Engineer: The target is a tetratricopeptide repeat-containing protein, or possibly one domain of it: MKKWMFFGALLCLGLGGCATHGCDTSAPGSPCRADYLLYQNDMLQAKLLINERREENYELASALLKRAAKQDATGEAEFYQAVLLIRLGADEHQVNDMLKESADRKYPLAIALLAERTATRDQEKALIYRSQYDELDVAKSGYPSFAQALIVVNKLVARNK

The starting design is a 92-residue minibinder: SEDSLSEEEIEELLAFRAELFHKLVEKIRKLNEKDKKKLVKKLEKYAKEELGDNYSFKVKIKGNDPFIILAPGGKKLSDEFKEKMLEIVKDN

Predicted structure:
């Protein structure tokens, strides 16, 4: 089974999917469309590099995510940047700040990972993150259940597993 | 690792990828499906000949939407390579 069938290489426009002002991302051949597609391509390639688990490519993956973050309104780019920081053993404050940026945009995997990472230090705050996850309309939006989200994030942050 | 690109080299790679991407988007909307496939083959053939197996370069086009995968093997892309790739898009 091909890997990129699982990465959702779907080139569809979401409602409110353009971060650029006054720019129609649905117009074929327009500069706005090109920029939007480049952002999607940056995200796809970064995720492919992250899943290959070749550490020599993590700097490129990070650069792609930083560029994608300029247009990404979903928090996905910050979440994957946090995954890379965790795999590289970055400082906990740096990791948590990046995850919080992602969670502030309501990215489900970031909220789930914060709930888990906080549970050992501050159970009350971890329950707040869990409540934020429960407030997501996961059944109607295609988001994973909290349990499935934890399985996904734990696999992503594991080093060479 | 010994084959990693510097931060500056990564930024140059990203800039080249963005420029190639924009040129592709502009060009492919003017091409029929046969000519799109011919353009992709020319780009991938030249990239494989010049970069060998150390780079992964692929282009996929779905309708008028291209995707470029460019995974470096730790070698800096020459200005000559970048210019030729853009020229292939311009001329086809």
């Amino acid at each position: 089974m091909k890997k990129w069938m699982f990465f959702g290489a779907l080139l569809c426009l979401g409602l409110g999917g353009c971060a650029t002002h006054g720019c129609d991302t649905s117009a074929p051949g327009s500069p706005c469309r090109a920029d939007y597609l480049l952002y999607q391509n940056d995200m796809l390639q970064a995720k492919l590099l992250i899943n290959e688990r070749r550490e020599e490519n993590y700097e490129l993956a990070s650069a792609l995510l930083k560029r994608a973050a300029k247009q990404d309104a979903t928090g996905e780019a910050e979440f994957y940047q946090a995954v890379l920081l965790i795999r590289l053993g970055a400082d906990e404050h740096q990791v948590n700040d990046m995850l919080k940026e992602s969670a502030d945009r309501k990215y489900p995997l970031a909220i789930a990972l914060l709930a888990e990472r906080t549970a050992t230090r501050d159970q009350e705050k971890a329950l707040i993150y869990r409540s934020q996850y429960d407030e997501l309309d996961v059944a109607k939006s295609g988001y994973p259940s909290f349990a499935q989200a934890l399985i996904v994030v734990n696999k992503l942050v594991a080093r060479n597993k | 690792s010994e084959d990693s690109l510097s931060e500056e080299e990564i930024e140059e790679l990203l800039a080249f990828r963005a420029e190639l991407f924009h040129k592709l988007v502009e060009k492919i909307r003017k091409l029929n499906e046969k000519d799109k496939k011919k353009l992709v083959k020319k780009l991938e053939k030249y990239a494989k000949e010049e970069l060998g197996d150390n780079y992964s370069f692929k282009v996929k086009i779905k309708g008028n939407d291209p995707f470029i995968i460019l995974a470096p093997g730790g070698k800096k892309l020459s200005d000559e390579f970048k210019e030729k790739m853009l020229e292939i898009v311009k001329d086809n």

How does it sit?

Analyst: Its first helix lies across the target's helices, with binder I10, L13 and L14 against the patch around target L60, and F21 against target L37, L38 and N41. Binder R17 pairs with target D42, while the backbone of the second strand hydrogen-bonds to target N41 and Q45. All structures and binding effects here are computed predictions, not measurements.

Engineer: What affinity change is expected from E to I at position 11, A to F at 18 and H to K at 22?

Analyst: A large decrease, with no reliable pose. Binder E11 has no stable contact to lose, but H22 touches target A34 and hydrogen-bonds to D35. Lysine may not replace that, and phenylalanine may crowd target L38. The effects cannot be separated.

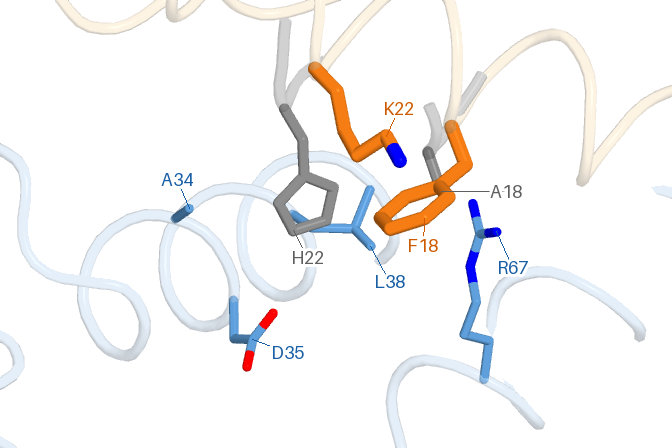
Binder mutations H22K and A18F near target A34, D35, L38 and R67, with old side chains gray, new ones orange and target residues blue. Only one of the repeated predictions is pictured each time, with dashes for its possible hydrogen bonds; only those that persist from model to model count as bonds in the text.

Engineer: What do A to V at position 18, F to A at 21 and V to F at 25 do to affinity?

Analyst: They reduce it sharply in the prediction, and the placement becomes uncertain. Alanine may leave target L37 and L38 uncovered, while phenylalanine may be too bulky where binder V25 meets target A34.

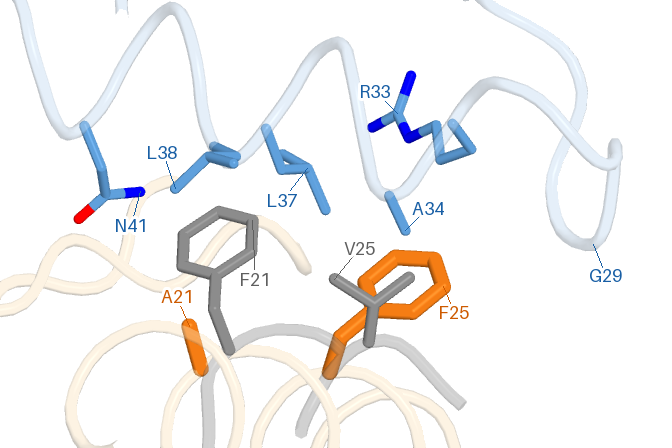
Binder V25F and F21A near target A34, L37, L38 and N41.

Engineer: Is the binder improved by R to V at position 17, F to N at 21 and A to K at 71?

Analyst: It appears not; predicted binding is far worse, with no dependable pose. Valine cannot make arginine's polar contacts with target N41, D42 and Q45, and asparagine is a poor partner for leucines. Binder A71 only grazes the target, and which mutation matters most is unclear.

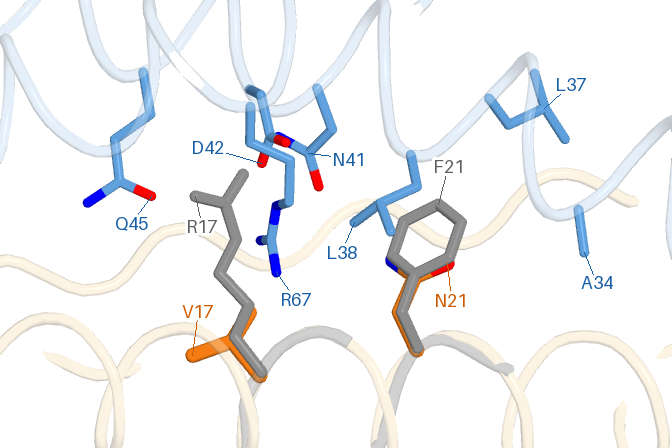
Binder R17V and F21N, overlaid on the starting pose, near target L38, N41, D42 and Q45.

Engineer: Does I to K at position 10 give better affinity than the reference, still our starting design?

Analyst: No, poorer predicted affinity. Isoleucine rests on target E59 and L60, whereas lysine only brushes E59. Despite the opposite charges, no salt bridge appears, so nonpolar packing seems more useful here.

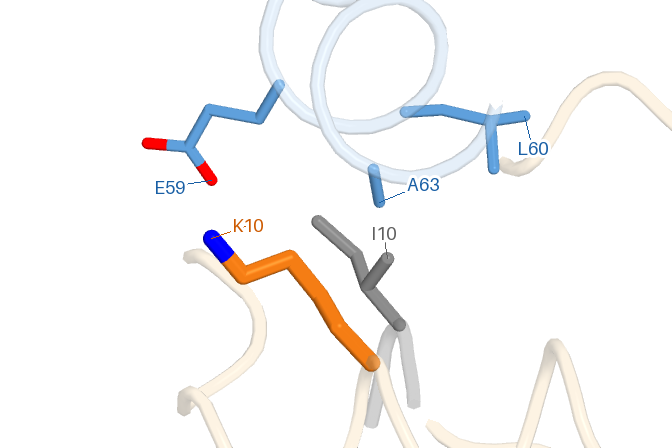
Binder I10K beside target E59, L60 and A63.

Engineer: What change is expected from L to M at position 14, R to E at 29 and D to E at 65?

Analyst: A large increase in affinity, so this mutant becomes the reference. Methionine keeps leucine's contacts with target A63, L64 and R67. Binder position 29 moves from target G29 to P28 and, now negative, forms a salt bridge with target R33. Position 65 gives up its own bridge to R33 but stays on L37. Binder N64 gains a backbone hydrogen bond to R33, while I10 slips off target L60. The new arrangement around R33 may help, but no mutation can be credited alone.

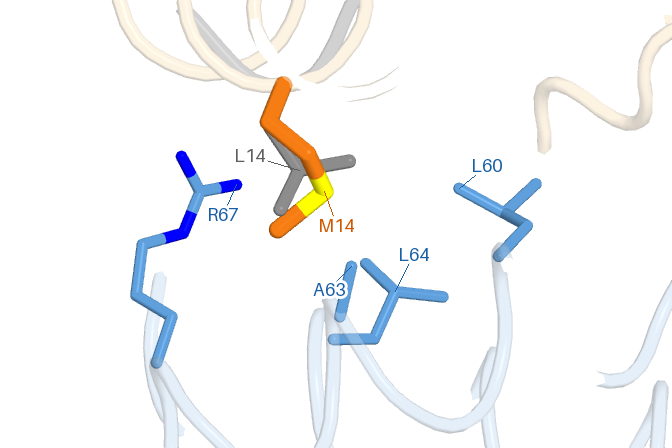
Binder L14M against target L60, A63, L64 and R67.

Engineer: What does F to V at position 21 do to affinity?

Analyst: It raises predicted affinity, and this becomes the reference. Valine loses target L37 but keeps L38 and N41. Binder S4, I10 and R17 gain packing on target E56, L60 and N41 respectively, though binder F67 leaves N41. A smaller nonpolar side chain may let the whole helix settle better.

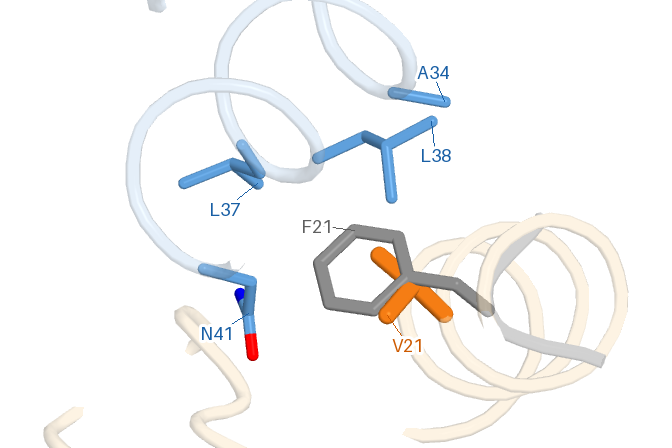
Binder F21V beside target L37, L38 and N41.

Engineer: Is the binder improved by M to D at position 14, A to Q at 18 and V to E at 21?

Analyst: It appears not; modelled binding falls steeply, and no pose is trustworthy. Binder M14 and V21 cover target L64 and L38, so their replacements would put charges against leucines, which is probably costly. Glutamine's part cannot be judged from this mutant.

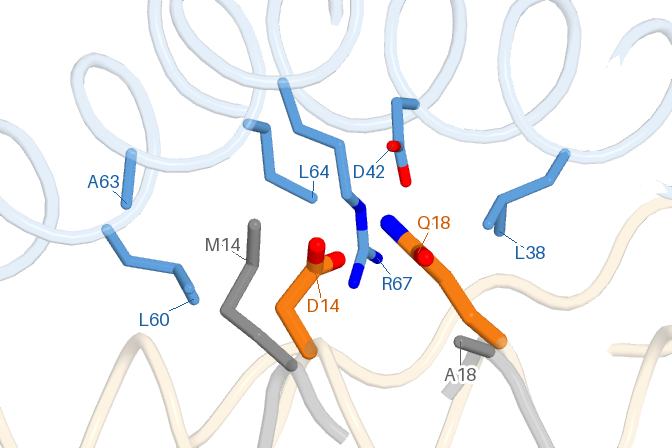
Binder M14D and A18Q, overlaid on the reference pose, near target L38, A63, L64 and R67.

Engineer: Do V to T at position 21, N to Q at 64 and E to P at 65 give better affinity than the reference?

Analyst: No, much poorer predicted affinity. Threonine, valine's polar lookalike, keeps target L38 but loses N41. Binder Q64 loses the backbone bond to target R33. Proline still touches target L37, but its rigid ring may distort the strand, since neighbouring binder P66 loses its backbone bond to target N41.

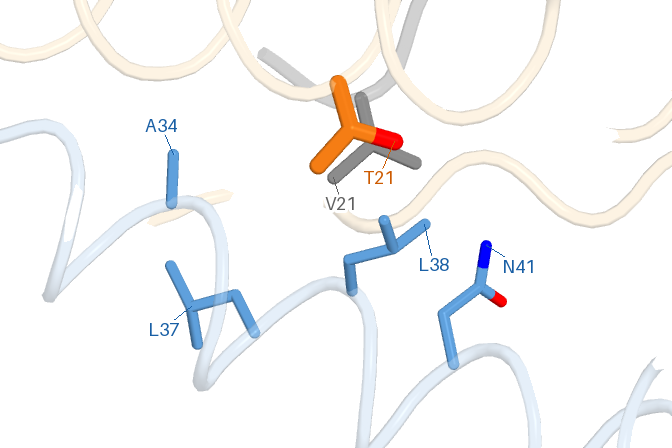
Binder V21T beside target L37, L38 and N41.

Engineer: What affinity change is expected from M to L at position 14, V to Q at 21 and I to L at 68?

Analyst: A decrease. Both leucines preserve the earlier contacts. Glutamine keeps target L38 but loses N41, and binder R17 also lets go of N41, although F67 gains target Q40 and N41. The polar residue at 21 is a plausible cause, but is not isolated.

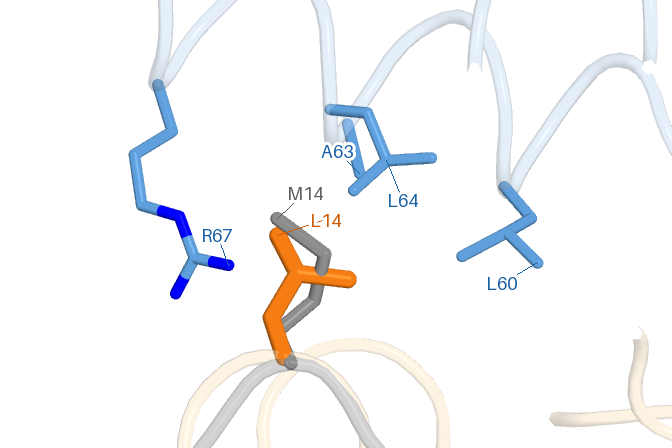
Binder M14L against target A63, L64 and R67.

Engineer: What do S to Q at position 4, R to K at 17 and L to G at 70 do to affinity?

Analyst: They reduce it in the prediction. Lysine keeps the salt bridge to target D42, and glycine keeps the backbone bond to target Q45. However, glutamine only skims target E56, and binder V21 loses target N41. Glycine may also loosen the strand, which the contacts would not reveal.

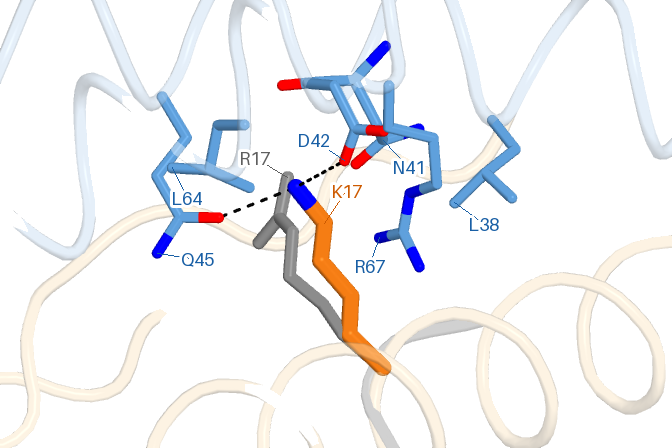
Binder R17K among target L38, N41, D42 and Q45.

Engineer: Is the binder improved by S to E at position 4, A to P at 18 and A to E at 71?

Analyst: It appears not; predicted binding is far weaker, without a credible pose. Proline interrupts helical hydrogen bonding and may kink the helix over target L38. Glutamate at 4 may also repel target E56, which serine touches.

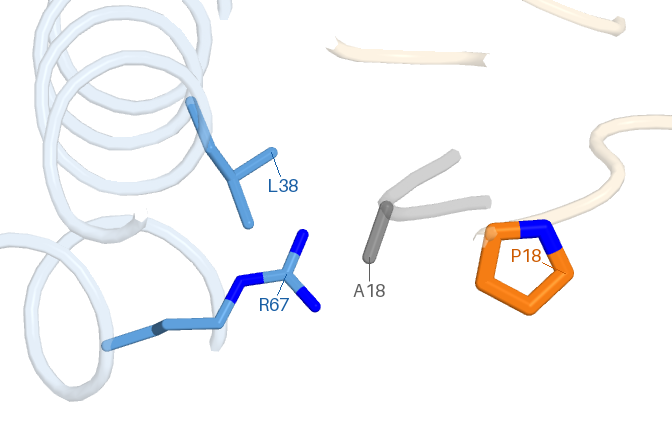
Binder A18P, overlaid on the reference pose, near target L38 and R67.

Engineer: Does A to Q at position 18, alone, give better affinity than the reference?

Analyst: No, about equal predicted affinity, so the reference stands. Glutamine still touches target L38 and adds a hydrogen bond to R67, while binder R17 loses packing on target N41. This tolerance suggests that the acids at 14 and 21 drive the loss in the earlier mutant containing Q18.

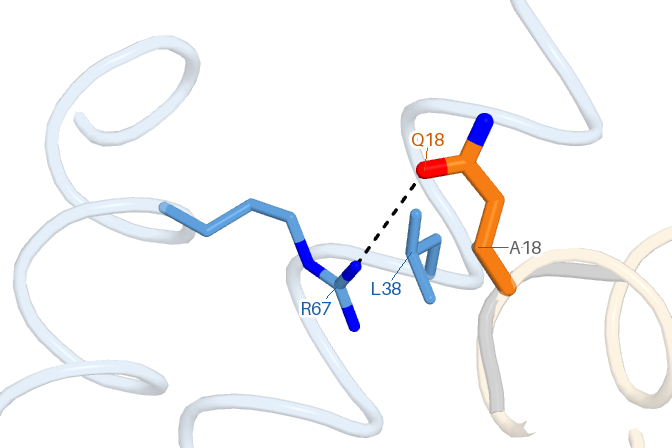
Binder A18Q near target L38 and R67, with the reference overlaid on the mutant's pose.

Engineer: What affinity change is expected from I to M at position 10, A to I at 18 and N to D at 64?

Analyst: A large decrease. Methionine adds target A63 and isoleucine adds target R67, but binder D64 loses the backbone bond to target R33. Binder S4 and V21 also come off target E56 and N41. The added bulk may shift the helix, so extra local contacts need not mean a better fit.

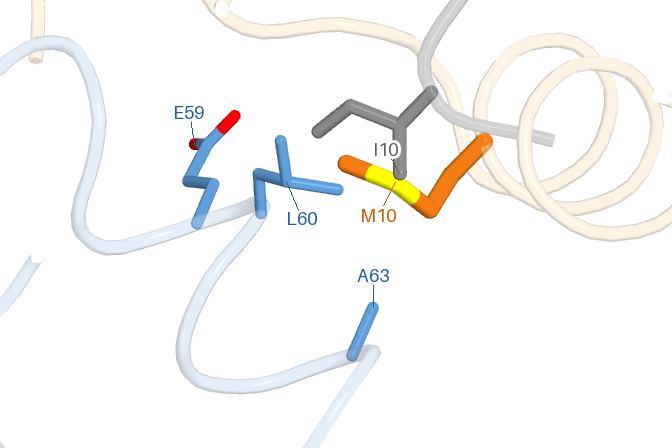
Binder I10M beside target E59, L60 and A63.

Engineer: What do M to L at position 14, R to Y at 17 and E to P at 29 do to affinity?

Analyst: They lower predicted affinity. Leucine keeps methionine's contacts, and tyrosine trades the salt bridge to target D42 for packing on target L64. Proline keeps target P28 but cannot pair with R33. Binder E65 takes over that bridge, while N64 loses its backbone bond to R33. Disturbance there may contribute.

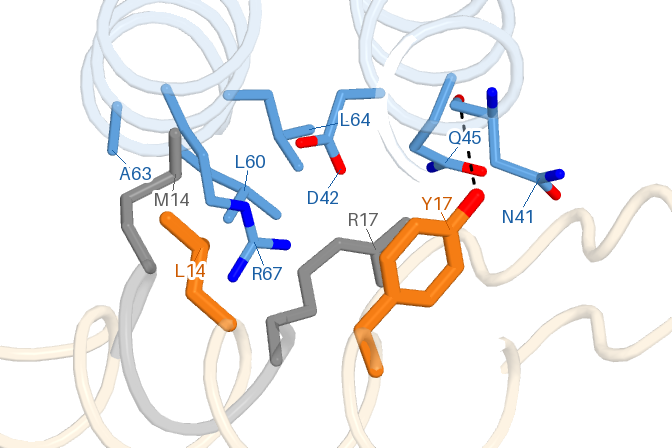
Binder R17Y and M14L near target N41, D42, Q45 and L64.

Engineer: Is the binder improved by R to E at position 17?

Analyst: It appears not; predicted binding hardly changes, and arginine stays. Glutamate hydrogen-bonds to target Q45, but the salt bridge is gone, and binder V21 and P66 lose their contacts with target N41. It swaps a like charge near target R67 for one near D42. The contacts do not explain the tolerance well, but that bridge seems dispensable.

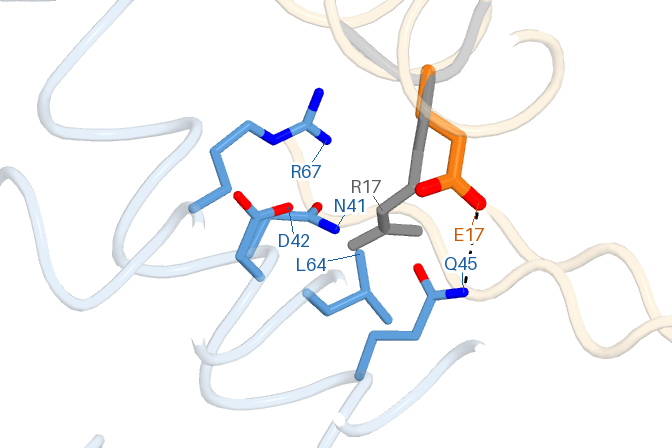
Binder R17E near target D42, Q45 and R67.

Engineer: Does D to S at position 3 give better affinity than the reference?

Analyst: No, about the same predicted affinity. Aspartate scarcely reaches target E56 and serine makes no lasting contact, so there seems little to gain or lose.

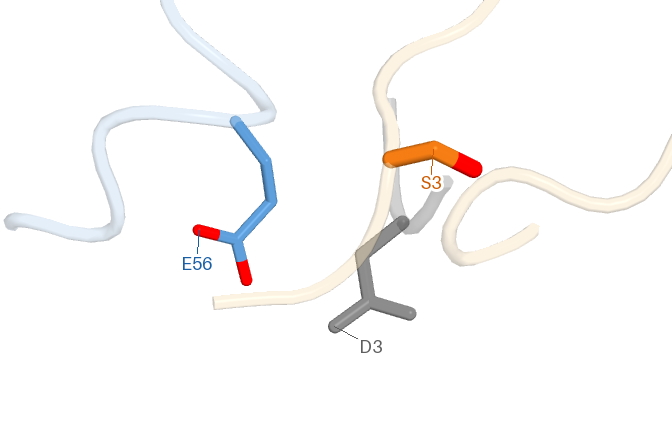
Binder D3S near target E56.

Engineer: Which design comes out best, and what does this target want?

Analyst: The best carries L to M at position 14, F to V at 21, R to E at 29 and D to E at 65. It has a confidently modelled interface and far better predicted binding than the start: SEDSLSEEEIEELMAFRAELVHKLVEKIEKLNEKDKKKLVKKLEKYAKEELGDNYSFKVKIKGNEPFIILAPGGKKLSDEFKEKMLEIVKDN

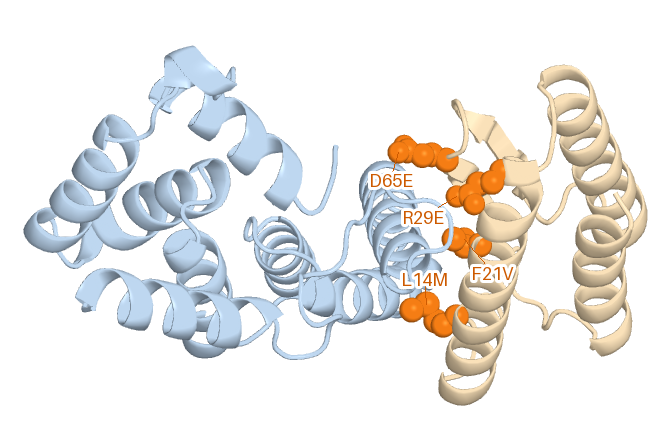
The final complex, with the target pale blue, the binder pale orange and side chains that differ from the start as orange spheres.

The predictions favor nonpolar side chains at binder positions 10, 13 and 14, covering target L60, A63 and L64, and a compact valine at 21 against target L38 and N41. The best design also holds target R33 through binder E29 and the backbone of N64, though neither is tested alone. Binder H22 and V25 sit on target A34, and the strand's backbone at 66, 68 and 70 bonds to target N41 and Q45. Position 17 accepts arginine or glutamate, and 18 alanine or glutamine.

The predictions argue against lysine at 10. Less certainly, because these mutations come in groups, they discourage an acid at 14, polar residues at 21, bulky nonpolar residues at 18 or 25, and new prolines in the contacting helix or strand.